# Mutating a nanobody against a BolA/IbaG family protein

The target is a BolA/IbaG family iron-sulfur metabolism protein from Gammaproteobacteria.

Target sequence: MHPNEVKKLLSAQIQCEHIEVFGEDQRHYEAILVSDEFSGKMKIKRHRMIYQALGDHMIADIHALSIKAYTPEEFQKLKQQD

Starting nanobody, numbered sequentially rather than by an antibody scheme: QVQLVESGGGMVQPGGSLRLSCAASGFTLDTHIMSWVRRAPGKGPEWVSYIIDAEGFTLYADSVKGRFTISRDNAKNTLYLQMNSLKPEDTALYYCARKDMPHGLEEYWGQGTQVTVSS

In silico complex, binder last:
């Protein structure tokens, strides 16, 4: 599956201020999501939201997905540490 | 130290049932995404099912939907795969695995348990 299709699936279900999906080999993917929808959620719950958004594609077409899910506030703190 | 030990495999006729178990140690199952992965003879790995969180959100491959059920018993720290209506194409070595959430790959695997479905 092309990483742009993964990005489209995620964007349709999660309102992100920033989203990037990488997967040059179309087998191992990395997704970076920044969204207010992650506020107050533990890491495992953020991963659940992403698995739910990808649905059957997660197990059929993707299965190898690194997830970095941030609130906007968390993402700003990471950028300020540079 | 993290360990995963699968059991419950065997030989069954088509239409039969098996329940696989995966005993986990060194971590609590409901804090990680757990998967069942199978490898049929001469084929690459196929992800069969995920269980995501403490509330038990699950995903299934289309090939097993309605026939297989992933579950866990947190008191026993054990993951299960109930397999019903087994078909010859379900013949494979079945592994339970823990997904490494930072890297998104299964980082801990059991040794596998063989399931053979033949008439």
């Amino acid at each position: 599956m092309h990483p742009n299709e993964v990005k489209k699936l995620l964007s349709a279900q999660i309102q992100c201020e920033h989203i990037e999906v990488f997967g040059e080999d179309q087998r191992h993917y990395e997704a970076i999501l920044v969204s207010d929808e992650f506020s107050g959620k533990m890491k495992i719950k953020r991963h659940r939201m992403i698995y739910q958004a990808l649905g059957d594609h997660m197990i059929a077409d993707i299965h190898a997905l690194s997830i970095k899910a941030y609130t906007p506030e968390e993402f700003q703190k990471l950028k300020q540490q540079d | 130290q993290v360990q995963l030990v699968e059991s419950g495999g065997g030989m069954v006729q088509p239409g039969g049932s098996l329940r696989l178990s995966c005993a986990a140690s060194g971590f609590t199952l409901d804090t990680h995404i757990m998967s069942w992965v199978r490898r049929a003879p001469g084929k690459g790995p196929e992800w069969v099912s995920y269980i995501i969180d403490a509330e038990g959100f699950t995903l299934y491959a289309d090939s097993v939907k309605g026939r297989f059920t992933i579950s866990r018993d947190n008191a026993k720290n054990t993951l299960y795969l109930q397999m019903n209506s087994l078909k010859p194409e379900d013949t494979a070595l079945y592994y339970c695995a823990r997904k490494d959430m930072p890297h998104g790959l299964e980082e801990y695997w059991g040794q596998g348990t063989q399931v053979t479905v033949s008439s």

All structures and binding changes here are computed predictions, not laboratory measurements.

## 1. H103S

The first candidate puts serine in place of H103, a CDR3 residue that only grazes the target's L65 and S66. Variant H103S shows a predicted gain in affinity and becomes the parent sequence.

Serine makes the same faint contacts, but the surroundings shift. The binder's I33 gains contact with target I44, while its G104 loses a backbone hydrogen bond to target L65 and its L105 leaves target A64. A smaller residue may let the loop settle differently, though the contacts do not clearly explain the gain.

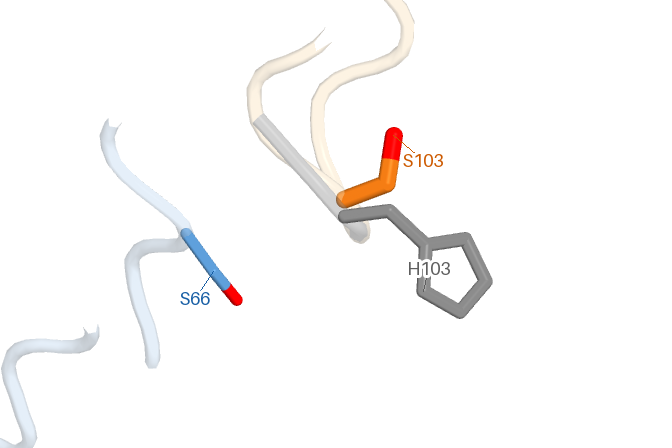
H103S beside target S66, with the old side chain gray, the new one orange and target residues blue. Here and below, any dashes link polar atoms that lie close in one sampled model; only those that persist from model to model count as bonds in the text.

## 2. F57E

F57, in CDR2, lies against R48, Y51 and Q52 on a target helix, and here it becomes glutamate. In the presence of F57E, predicted binding is greatly diminished, and the parent stays.

The nanobody cannot be placed reliably, so there are no new contacts to read. An acid near target R48 sounds attractive, but it probably cannot replace a broad, nonpolar ring.

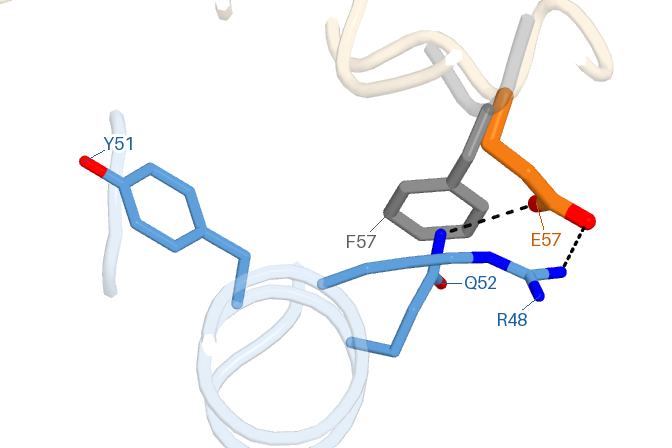
F57E with target R48, Y51 and Q52.

## 3. F57V

Valine now replaces the same ring over target R48, Y51 and Q52. The F57V mutation compromises predicted affinity and is dropped.

Valine still reaches the target's R48 and Q52, though not Y51. Being hydrophobic seems insufficient here, perhaps because a short, branched side chain covers too little of the helix.

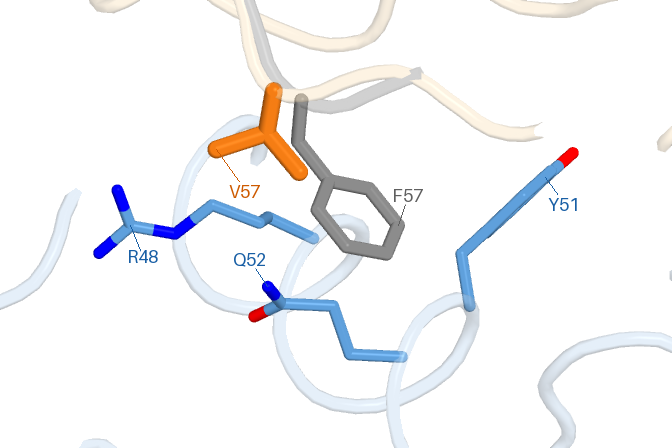
F57V alongside target R48, Y51 and Q52.

## 4. Y50V

This candidate puts valine at Y50 in CDR2, which rests on target Y51, M58 and I59 and hydrogen-bonds to the backbone of target H63. When Y50V is modeled, the complex is about as stable as before, and the parent is retained.

Valine keeps the contacts with target Y51 and I59 but gives up M58 and the hydrogen bond. The binder's L59 also takes over from its W47 against target I59. Nonpolar packing at position 50 therefore seems to matter more than the hydroxyl.

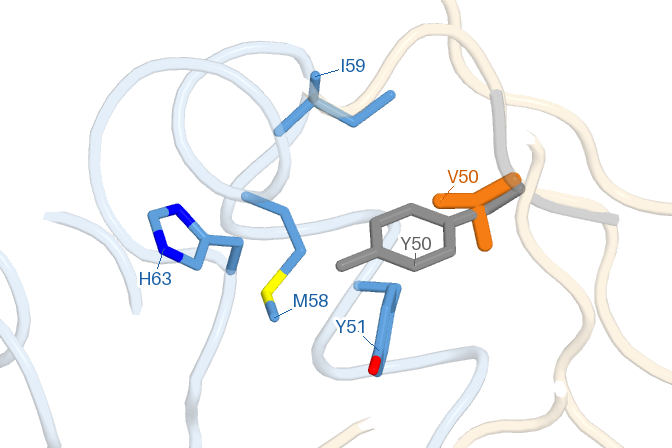
Y50V among target Y51, M58, I59 and H63.

## 5. A54E

A54 in CDR2, which has no consistent contact with the target, becomes glutamate. Variant A54E gains affinity in the prediction, making H103S+A54E the parent sequence.

The new carboxylate forms a salt bridge with target K45. The binder's D53 and E55 already pair with target K45 and R48, so the likely benefit is a fuller match to this basic patch, with no packing sacrificed.

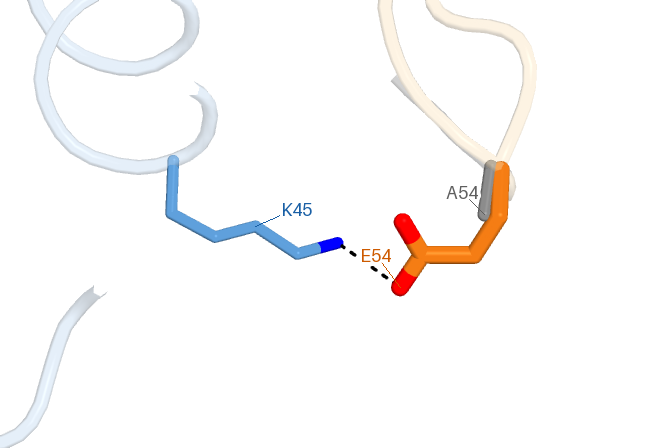
A54E and target K45.

## 6. I33Q

Glutamine replaces I33, the CDR1 residue nestled against target I44, H47 and Y51. With I33Q present, modeled binding appears much weaker, so isoleucine stays.

Glutamine touches and hydrogen-bonds to target Y51 but loses I44 and H47. The hydrogen bond is presumably poor compensation for lost hydrophobic packing and for partly burying an amide.

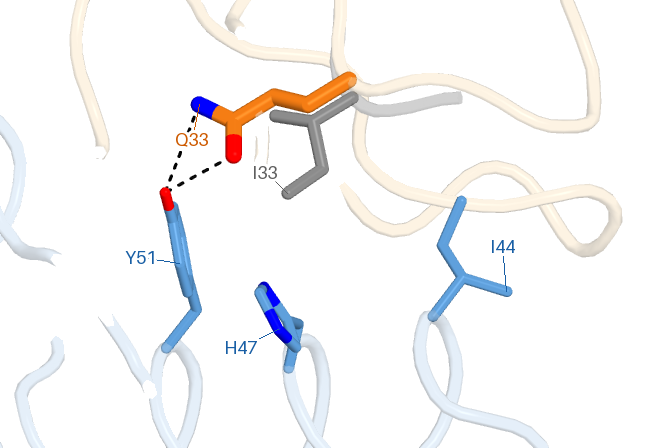
I33Q with target I44, H47 and Y51.

## 7. D53S

D53 in CDR2 forms salt bridges with target K45 and R48 and also leans against that arginine. This candidate substitutes serine. The D53S mutation is predicted to cut affinity severely and is discarded.

No dependable arrangement of the complex emerges. Serine is small and polar but neutral, which suggests that the charge is an important anchor for CDR2.

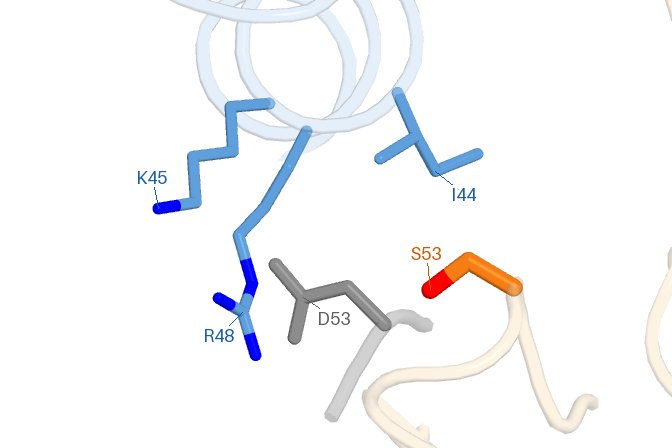
D53S near target I44, K45 and R48.

## 8. K99F

Phenylalanine replaces K99 in CDR3, which lies along target Y51 and donates a hydrogen bond to the backbone of target H63. When K99F is modeled, the complex is strongly destabilized, and the parent keeps its lysine.

The ring only brushes target H47, Y51, H63 and L65, and the return of the backbone bond from binder G104 to target L65 does not compensate. Lysine probably fits because it combines a flexible aliphatic stem with a hydrogen-bonding tip.

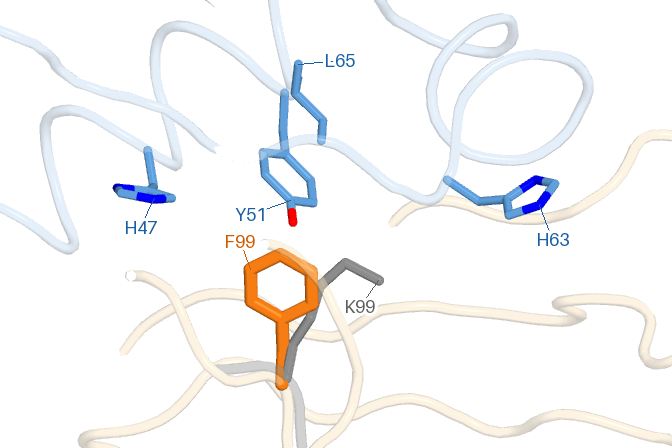
K99F amid target H47, Y51, H63 and L65.

## 9. F57Y

Tyrosine adds a hydroxyl to the CDR2 ring that covers target R48, Y51 and Q52. Variant F57Y shows essentially no change in computed affinity and is not adopted.

Tyrosine contacts target R48 and Q52 but not Y51, just as valine did. The contact with Y51 therefore cannot by itself explain valine's loss, and the breadth of a six-membered aromatic ring looks more important.

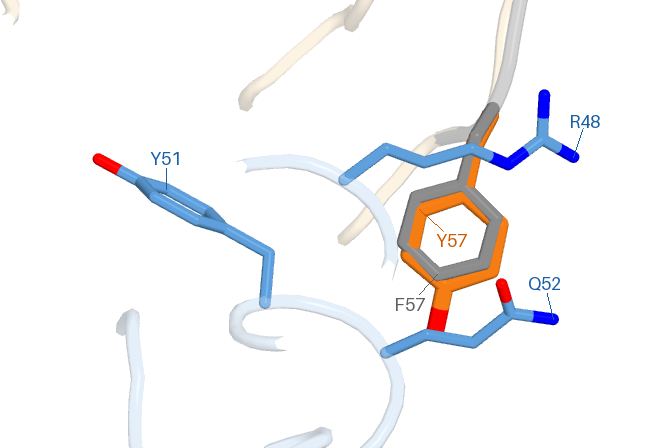
F57Y beside target R48, Y51 and Q52.

## 10. G104L

G104 in CDR3 skims target H63, A64, L65 and S66, and this candidate gives it a leucine side chain. In the presence of G104L, predicted binding falls sharply, so the parent is unchanged.

Leucine does make contact with target S66. Its bulk may nevertheless keep the loop from lying close to the target strand, or the loop may need backbone angles that glycine adopts most easily.

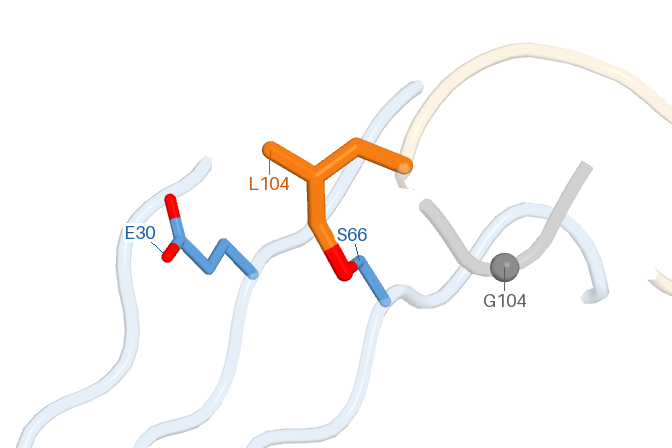
G104L with target E30 and S66, the old binder superimposed on the new pose.

## 11. F57H

Histidine takes the place of F57 against target R48, Y51 and Q52. The F57H mutation greatly reduces modeled affinity and is set aside.

The binding pose is too uncertain to interpret. Imidazole is aromatic but smaller and more polar than a phenyl ring, so the results at this position together suggest a need for both size and a largely nonpolar face.

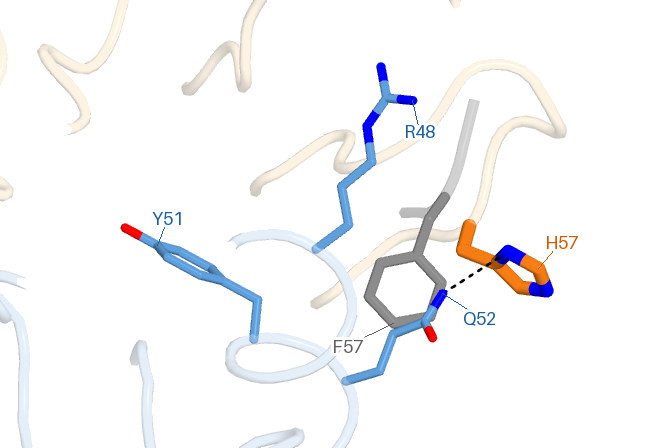
F57H near target R48, Y51 and Q52.

## 12. G104V

Valine replaces G104, where CDR3 passes lightly over target H63 through S66. Modeling G104V gives a much less stable complex, and glycine is retained.

Valine rests on target A64, but as with leucine, an added contact accompanies a large loss. Crowding or backbone strain could account for both, and beta-branching leaves valine especially restricted in conformation.

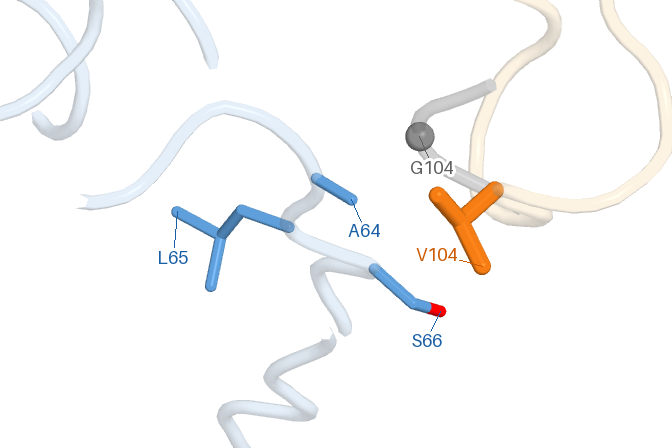
G104V alongside target A64, L65 and S66.

## 13. H32R

H32 in CDR1, which makes only glancing contact with target I44, becomes arginine. Variant H32R has about the same predicted affinity as the parent and is not carried forward.

Arginine likewise hardly touches target I44. This position seems to lie at the rim, where a long polar side chain can remain in solvent.

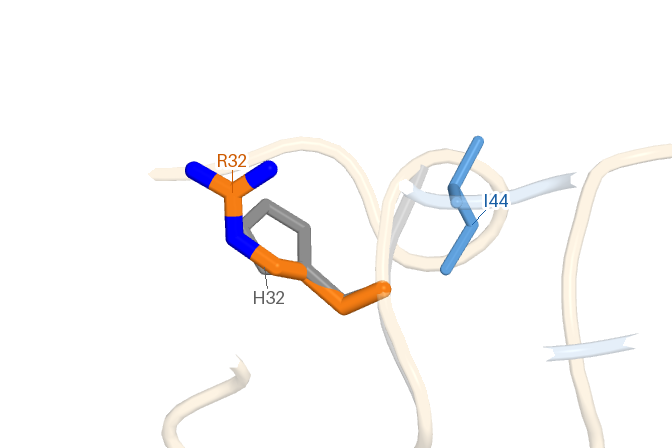
H32R and target I44.

## 14. Y50K

In the current parent, Y50 of CDR2 sits against target Y51 and I59, and here it becomes lysine. With Y50K in place, computed binding appears severely diminished, so tyrosine stays.

The prediction yields no trustworthy pose. Since valine was tolerated, the likely trouble is a charge placed in a hydrophobic contact, more than the missing ring.

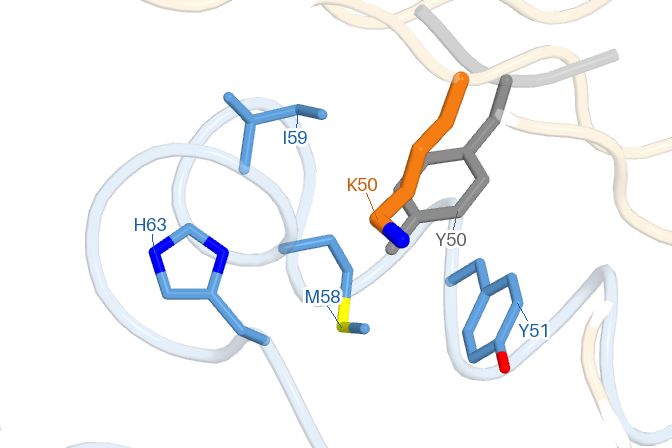
Y50K with target Y51, M58, I59 and H63.

## 15. D53Y

Tyrosine replaces D53, the CDR2 aspartate paired with target K45 and R48. The D53Y mutation carries a large cost in predicted affinity and is dropped.

The ring lies against target I44, K45 and R48 but cannot form salt bridges. The binder's E54 also loses its bridge to target K45, and its L59 loses contact with target Y51. With both small and large neutral replacements faring badly, the missing charge is the simplest explanation.

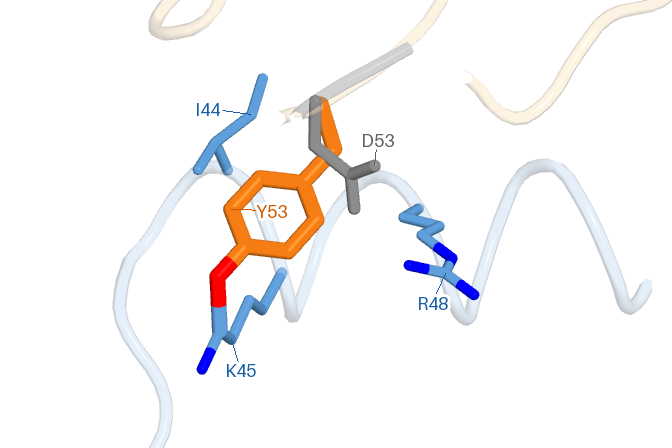
D53Y beside target I44, K45 and R48.

## 16. S103E

S103 in CDR3, still only just touching target L65 and S66, becomes glutamate. When S103E is modeled, the complex is destabilized, and the parent keeps serine.

Yet glutamate hydrogen-bonds to target S66, makes a backbone-to-backbone bond with target I67, and both packs and forms a salt bridge with target K68. The binder's M101 also reaches target K43. These contacts do not explain the loss, though desolvating the acid or rearranging the loop might outweigh them.

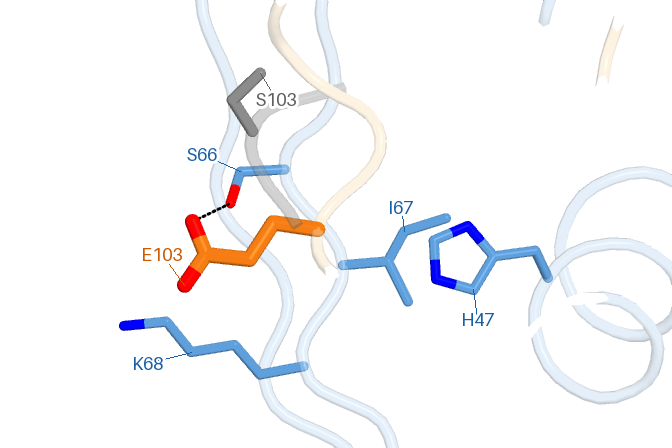
S103E with target H47, S66, I67 and K68, the old binder overlaid on the new pose.

## 17. P102D

Aspartate replaces P102 in CDR3, whose backbone hydrogen-bonds to target S66. In the presence of P102D, predicted binding is enhanced, and the parent sequence becomes H103S+A54E+P102D.

The backbone bond survives, the aspartate forms a salt bridge with target K43, and the binder's M101 now packs against that lysine too. The gain plausibly comes from adding a charge pair while preserving the existing contact, although releasing proline's constraint may contribute.

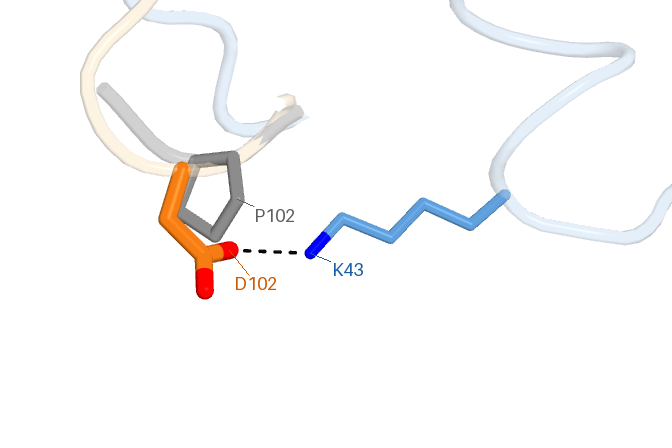
P102D and target K43.

## 18. H32I

This candidate places isoleucine at H32, the CDR1 residue that grazes target I44. The H32I mutation lowers computed affinity and is not kept.

Isoleucine also hardly reaches target I44, so no real hydrophobic packing develops, and the contacts leave the loss unexplained. Since arginine was tolerated, a nonpolar, beta-branched residue may simply suit this part of the loop less well.

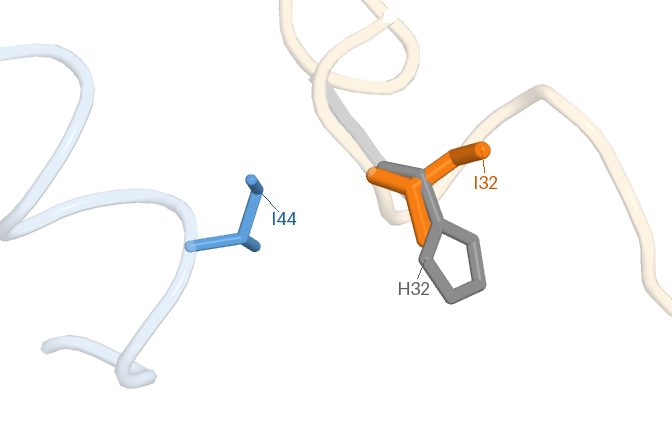
H32I near target I44.

## 19. E54D

Aspartate shortens E54, the CDR2 acid that pairs with target K45, by a methylene. When E54D is modeled, the complex is essentially unaffected, and the parent keeps glutamate.

The salt bridge to target K45 persists, suggesting that charge matters more than reach when the partner is a flexible lysine.

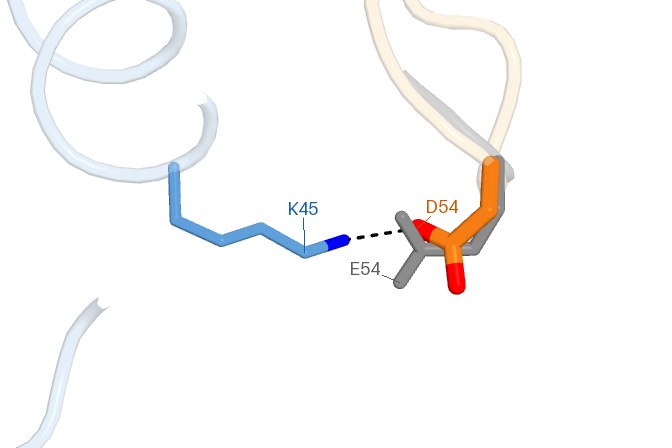
E54D beside target K45.

## What this target wants from a binder

The best design overall is H103S+A54E+P102D. It is predicted to bind far better than the starting nanobody, and its interface is modeled with confidence.

Final sequence: QVQLVESGGGMVQPGGSLRLSCAASGFTLDTHIMSWVRRAPGKGPEWVSYIIDEEGFTLYADSVKGRFTISRDNAKNTLYLQMNSLKPEDTALYYCARKDMDSGLEEYWGQGTQVTVSS

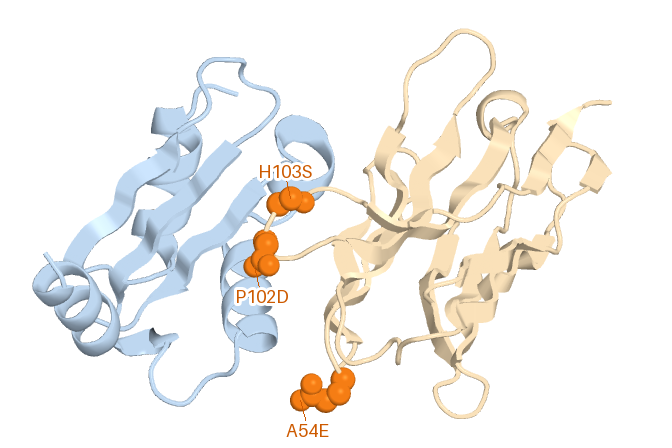
The whole final complex, with the target pale blue, the binder pale orange and the side chains that differ from the start shown as orange spheres.

The predictions favor acids facing the basic residues of the target helix. The binder's D53, E54 and E55 gather around target K45 and R48, and its D102 pairs with target K43. D53 tolerates neither neutral replacement tried, whereas either acid serves at position 54.

They also favor nonpolar packing around target Y51. On the binder, that means isoleucine over glutamine at 33, phenylalanine or tyrosine at 57, and an uncharged packing residue such as tyrosine or valine at 50. The binder's W47, L59 and M101 extend this surface, although, like E55, they are untested by mutation. In CDR3, the preferred residues are lysine at 99, reaching the backbone of target H63, and serine at 103 and glycine at 104 beside the target strand.

The predictions argue against charged or more polar replacements that erode the hydrophobic contacts, a smaller side chain at binder position 57, phenylalanine at 99, bulk at 104 and isoleucine at 32. Nor do they reward acids everywhere: glutamate at 103 adds hydrogen bonds and a salt bridge, yet is expected to weaken binding.